# Nanobody edits against a bacterial translational repressor

The target was the cytotoxic translational repressor of a bacterial toxin-antitoxin stability system, possibly a single domain of it.

Target sequence: MQYKLKFTDEAKEVLEILKINDEKKHKKVMKTLGFMEKNLRHASLKTHEYDSLKGPNKEKVFEAYVENNTPAAYRIFWYYGPDQYELTILTITPHP

Starting nanobody, numbered sequentially along the chain: QVQLQESGGGLVQAGGSLRLTCALSERSTGLLALGWFRQPPGKEREFVASLRVLRGTTHYTDSVKGRFTISRDNAENTLYLQMNSLKTEDTAVYYCAASFHLLMWEPSEADYWGQGTQVTVSS

Backbone model:
Amino acid sequence: MQYKLKFTDEAKEVLEILKINDEKKHKKVMKTLGFMEKNLRHASLKTHEYDSLKGPNKEKVFEAYVENNTPAAYRIFWYYGPDQYELTILTITPHP
Amino acid sequence: QVQLQESGGGLVQAGGSLRLTCALSERSTGLLALGWFRQPPGKEREFVASLRVLRGTTHYTDSVKGRFTISRDNAENTLYLQMNSLKTEDTAVYYCAASFHLLMWEPSEADYWGQGTQVTVSS
């Protein structure tokens, strides 16, 4: 099942800043987003629900890992929607 | 790891001016917002001003609009707060803050803090 990715303003700014300031991290994030788009259940994502965040309409939020689970590891936070077969990338951050 | 160091605080008469400086570490990647908070005597830390790192957009709490200006020097990796027309109610410890999130209106939204610098405005 393939999904179309939608991005909040925050997620877009993270991508822009990482592209400028940390190209290695940017590439890892883009690779992870590619996995999410093509195969959301890919084992490397370690996708699971993240209860401490909600979408703008109280949607359940999920996290996927960009890299090994370390204190400074970037994670992608997202929810399903708004339309069928869409994911909205809420934020991309090491500190949710 | 981001480190923040404030300087420029002190004692000033009402109506006077001060400029606060916040030096950021060289490894300030991924931050989306920079700003200033303050803690008046006996009160909770409160928002003063913020700046979006990418766009340069600024926001101010109502009580300082027109008197305070937040700015940034990218070459020096330094954040400033110019404080003009100071009032006794501006007396507080001022904190530089940084966030991985786009909005930083509340202390809980800040990820890194400086040590604080005391500003005392006398009548």

All structures and binding effects described here were predicted by computation, and none was measured.

## CDR2 and the target helix

The first design, T29D+L54S+D111P, was a far worse predicted binder than its parent, the starting nanobody. Binder T29 had rested on target N21, L54 on the helical target residues E13, E16 and I17, and D111 had hydrogen-bonded to target H95. No reliable pose emerged, although serine's small size and proline's lack of a polar side chain suggested lost contacts.

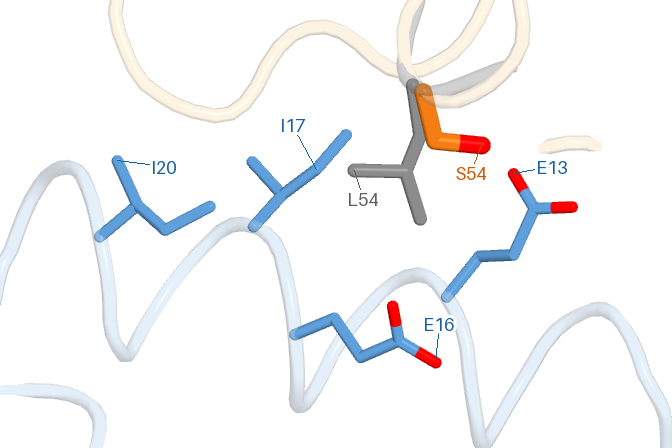
L54S laid onto the parent's pose near target E13, E16 and I17, with the old side chain gray, the new one orange and target residues blue. The close-ups each come from a single predicted structure, whose polar contacts are dashed; the discussion ignores those that don't recur across predictions.

G30V+L54Y+H101R produced tighter predicted binding and became the parent. In CDR1, G30 had only grazed the target, whereas V30 packed against target V14, I17 and L18 and made a backbone hydrogen bond to Y74. Binder Y54 kept the leucine's partners. In CDR3, R101 formed a salt bridge with target E10 where histidine had made a hydrogen bond. Added hydrophobic burial and charge pairing plausibly outweighed the contacts lost, including those of binder L32 and V53 with target I17.

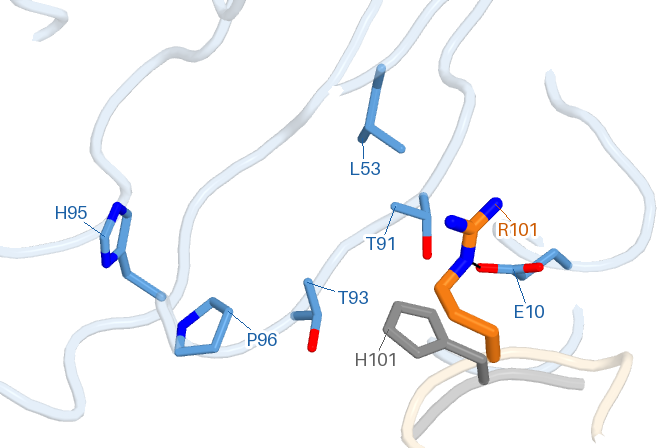
H101R with target E10, T93, H95 and P96.

S28E+Y54I+F100L severely compromised predicted affinity, leaving no dependable pose. In the parent, S28 had made a backbone hydrogen bond to target Y74, Y54 had covered the target helix, and F100 had met target P94. Removing both aromatic rings may have cost packing surface.

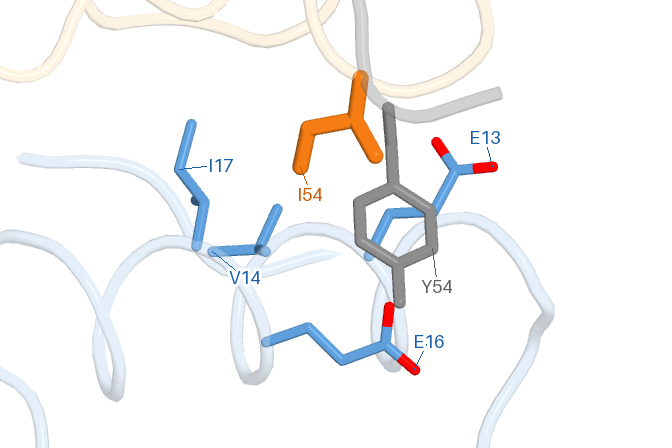
Y54I with target E13, V14, E16 and I17.

S28G+R52N+Y54N was expected to bind less tightly than the parent. Binder G28 lost the backbone bond to target Y74, N52 reduced a salt bridge with target E13 to a hydrogen bond, and N54 traded broad packing for a hydrogen bond to target E16. Small neutral amides apparently replaced charge and bulk poorly.

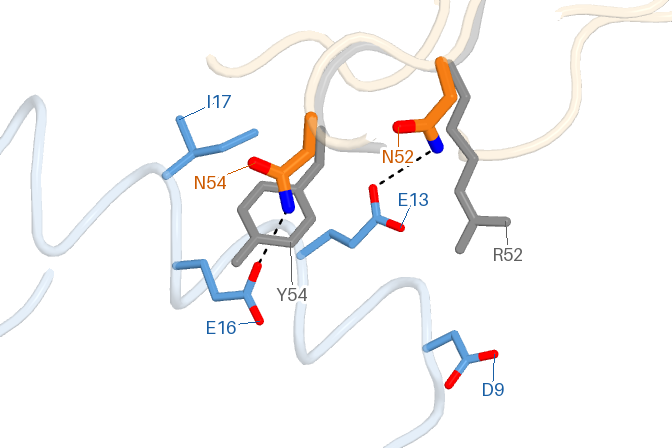
Y54N and R52N with target E13, E16 and I17.

## CDR3, target E10 and the C-terminal loop

The S28K+F100H+D111N design was a better predicted binder and became the parent. Binder H100 packed on target H95 as well as P94, and N111 brushed H95, with which D111 no longer had steady contact. K28 gave up the backbone bond to target Y74 and lay loosely near N21 and D22, while binder R27 gained a backbone bond to target N21. A more positive binder may have suited this acidic surface, though no edit was isolated.

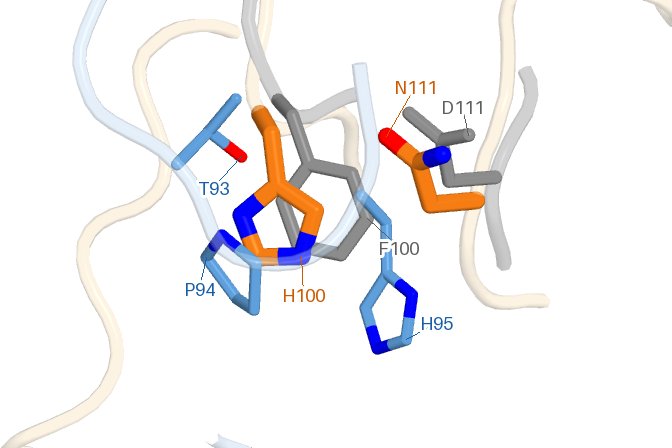
F100H and D111N with target T93, P94 and H95.

R27L+R55K+L102D yielded weaker predicted binding. Binder L27 lost the bond to target N21, K55 lost the salt bridge to target E13, and V30 slipped off target V14. Where L102 had packed on target E10, D102 placed a negative charge close to both E10 and E13, a likely source of repulsion.

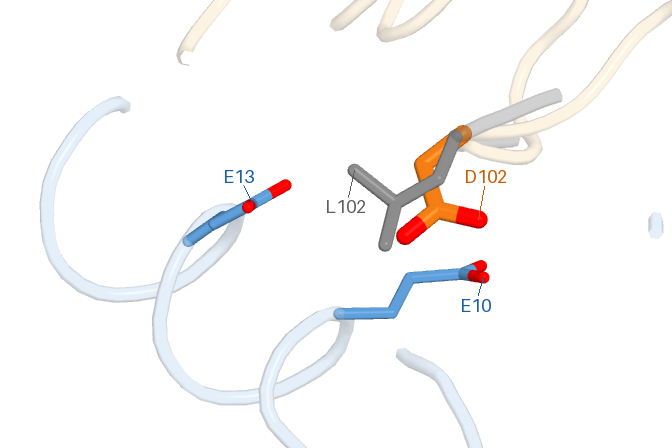
L102D with target E10 and E13.

R55K+L102V+Y112D sharply reduced predicted affinity. The edits altered the partner of target E13 at binder position 55, shortened the side chain packed on target E10, and put an acid where Y112 had skimmed target H95. Without a credible pose, the cause remained unresolved.

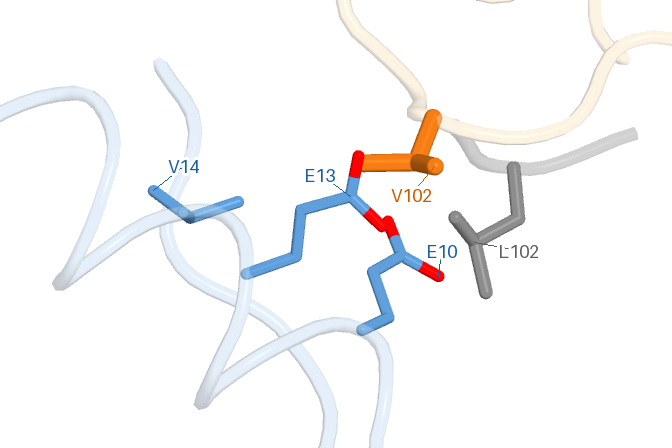
L102V with target E10, E13 and V14.

T29S+Y54L+R101H was expected to hold the target less tightly than the parent. Binder position 29 stayed peripheral, and L54 met the same target residues as tyrosine. H101 hydrogen-bonded to target E10 and the backbone of P96 but lacked the salt bridge. Although binder L102 gained packing on target D9 and E13, the result suggested that Y54, R101 or both had contributed to the earlier gain.

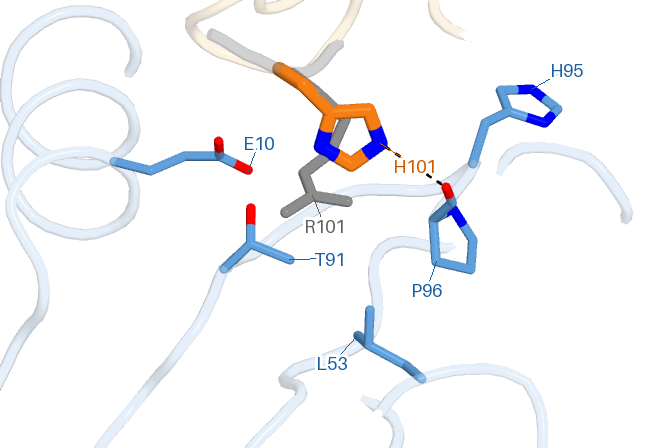
R101H with target E10, H95 and P96.

## CDR1 and the helix face

The L32R+R55E+R101Q design was a much poorer predicted binder, with no trustworthy pose. It placed a charge where binder L32 had packed on target E10, E13 and V14, reversed the charge facing target E13, and removed the salt bridge from R101 to target E10. Any of these could have been costly.

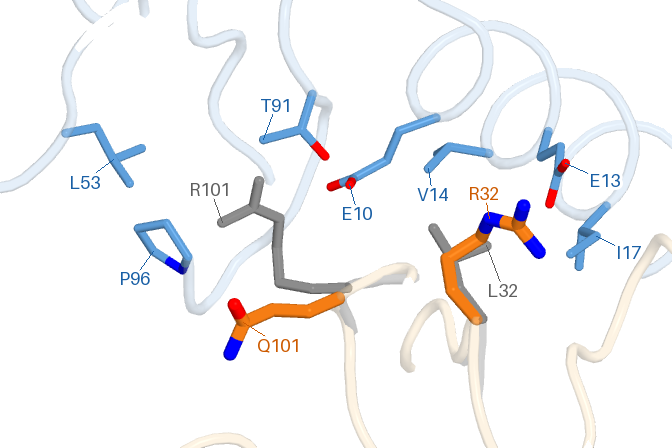
L32R and R101Q laid onto the parent's pose near target E10, E13, V14 and P96.

T29I+V30I+L32R gave far weaker predicted binding and could not be placed reliably. Binder T29 had only skirted target Y74, but V30 and L32 had both packed on target V14. Extra bulk or an arginine may have fitted this hydrophobic patch badly.

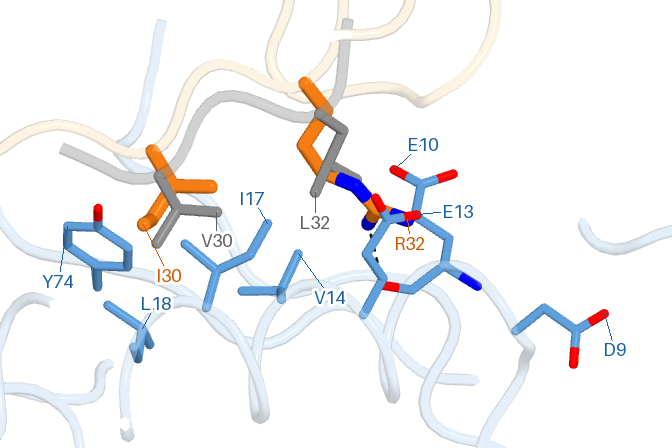
V30I and L32R with target V14, I17, L18 and Y74.

L31F+Y54P+R101Y greatly lowered predicted affinity, and no convincing complex was obtained. Binder L31 had been marginal, near target I17. The other edits more probably mattered, since proline lacked the reach of Y54 across the target helix and tyrosine lacked the charge that paired R101 with target E10.

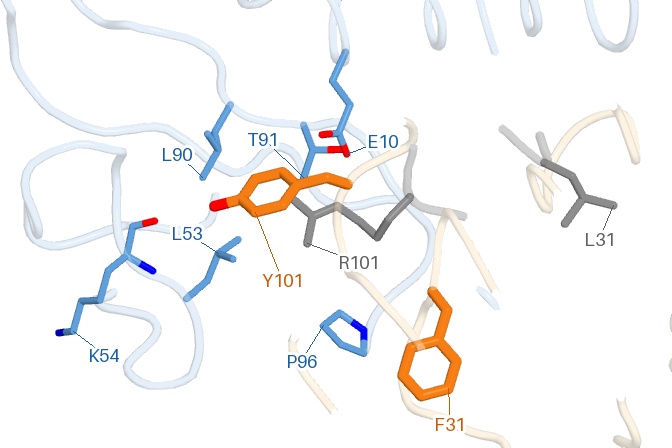
R101Y and L31F with target E10, L53, T91 and P96.

## The acidic patch at target E10 and E13

R55N+L102R+M104L was expected to bind more tightly and became the parent. Binder R102 kept the leucine's packing on target E10 and added a salt bridge, while Y54 gained a hydrogen bond to target E16. N55 lost the salt bridge to target E13, which was evidently dispensable here, and neither residue at binder position 104 made steady contact. Given the opposite result with aspartate, positive charge at position 102 was a likely contributor.

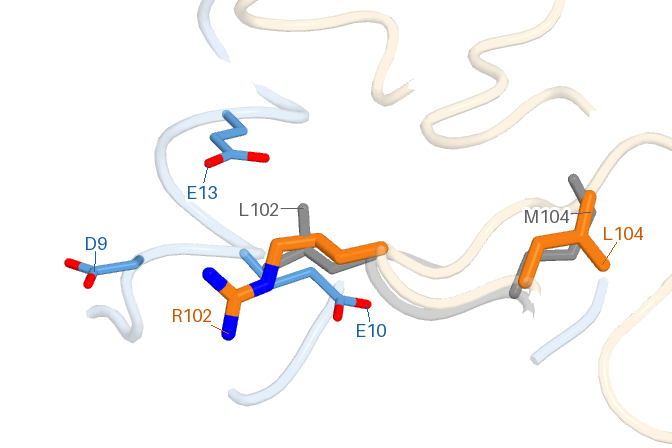
L102R and M104L with target D9, E10 and E13.

The Y54K+R101M+R102H design was a far worse predicted binder. Binder K54 packed only on target E13, abandoning E16 and I17. M101 and H102 still packed on target E10, and H102 hydrogen-bonded to target E13, but neither formed a salt bridge. Packing alone seemed a poor substitute for charge at this site.

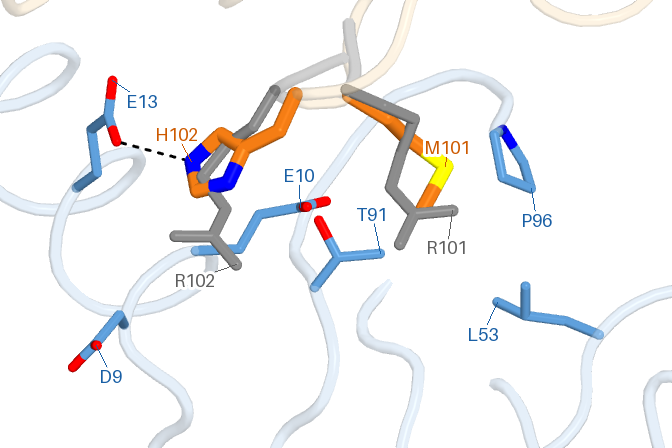
R101M and R102H with target E10, E13 and P96.

## Binder position 30 and the interface rim

V30W+Y54L+N111Q produced much weaker predicted binding, without a reliable pose. Tryptophan was probably too large for the space that V30 had filled against target V14, I17 and L18. Leucine also lacked the hydroxyl of Y54, which had bonded to target E16, whereas binder N111 had only lightly touched target H95 and P96.

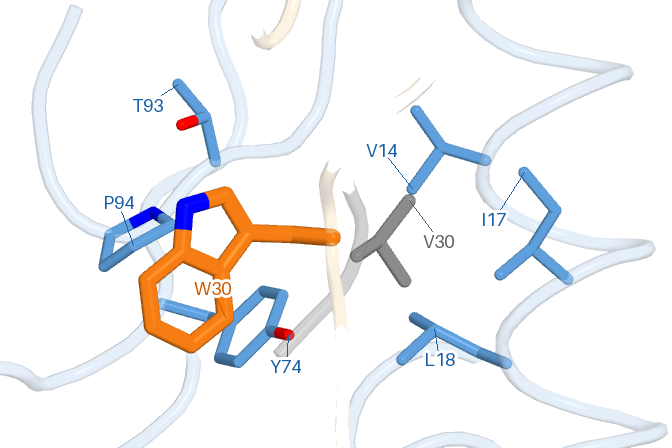
V30W with target V14, I17, L18 and Y74.

K28R+T29D+V30L heavily compromised predicted affinity. Binder R28 lost the lysine's packing on target D22, and D29 made no steady contact. L30 reached target Y74 and P94 but lost L18 and the backbone bond to Y74. Further off, binder R27 lost its bond to target N21, H100 its packing on T93, and R102 its salt bridge to E10, suggesting that changes in CDR1 had shifted the whole interface.

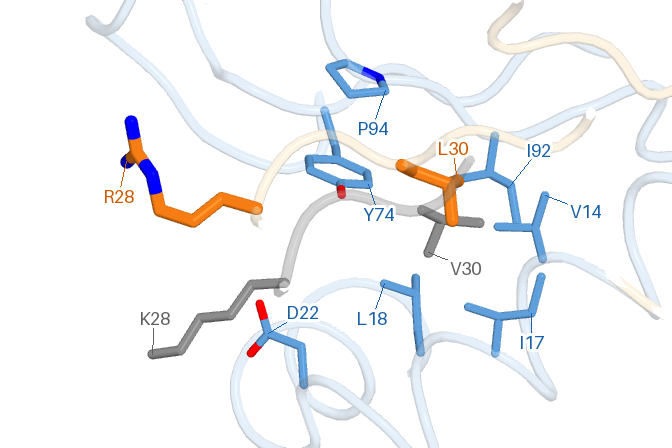
V30L and K28R with target V14, I17, L18, D22 and Y74.

R27S+R101S+N111Y was expected to bind far less tightly than the parent, and its pose was uncertain. It changed the binder residue whose backbone had bonded to target N21 and added bulk near target H95. Serine at 101 could supply neither the salt bridge to target E10 nor much packing on P96, consistent with the other replacements of R101.

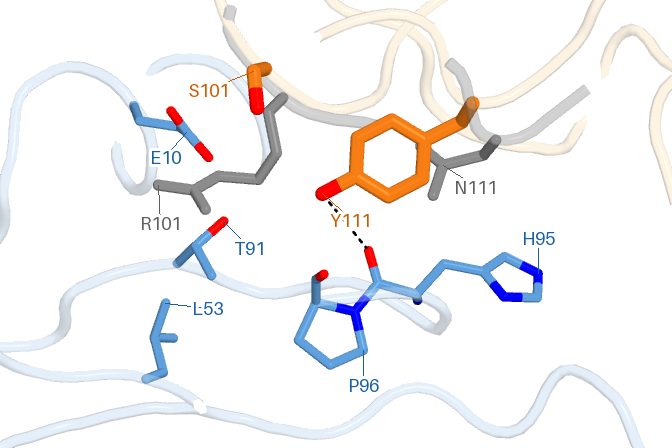
R101S and N111Y with target E10, H95 and P96.

## The interface as a whole

The best design combined G30V+L54Y+H101R, S28K+F100H+D111N and R55N+L102R+M104L. Its predicted binding was far better than that of the starting nanobody, although the modelled interface was only moderately confident.

Final sequence: QVQLQESGGGLVQAGGSLRLTCALSERKTVLLALGWFRQPPGKEREFVASLRVYNGTTHYTDSVKGRFTISRDNAENTLYLQMNSLKTEDTAVYYCAASHRRLLWEPSEANYWGQGTQVTVSS

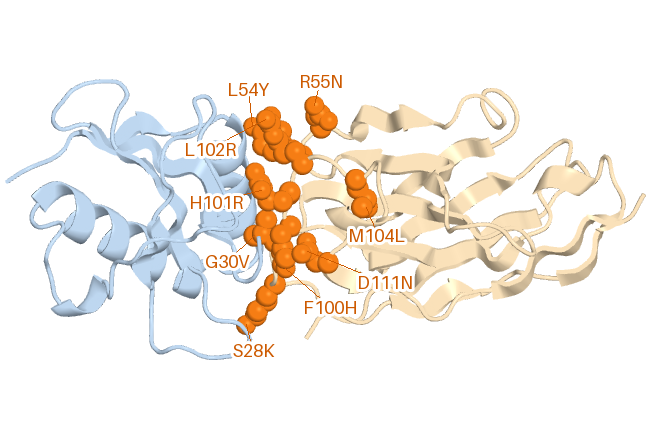
The final complex, with the target pale blue, the binder pale orange and side chains differing from the start as orange spheres.

Because edits always came in groups, individual preferences remained inferences. The predictions favored arginines at binder positions 101 and 102 against target E10, and at 52 against target E13. They favored compact V30 on target V14, I17 and L18, with L32 alongside, and Y54 to span the target helix and hydrogen-bond to E16. At the edges, binder H100 covered target T93 to H95, while R27 and K28 met target N21 and D22.

The predictions argued against acids facing the target's glutamates, side chains larger than valine at binder position 30, arginine at 32, and replacement of Y54 or R101. Overall, they favored positive charge aimed at the acidic helix residues, beside closely fitted hydrophobic packing.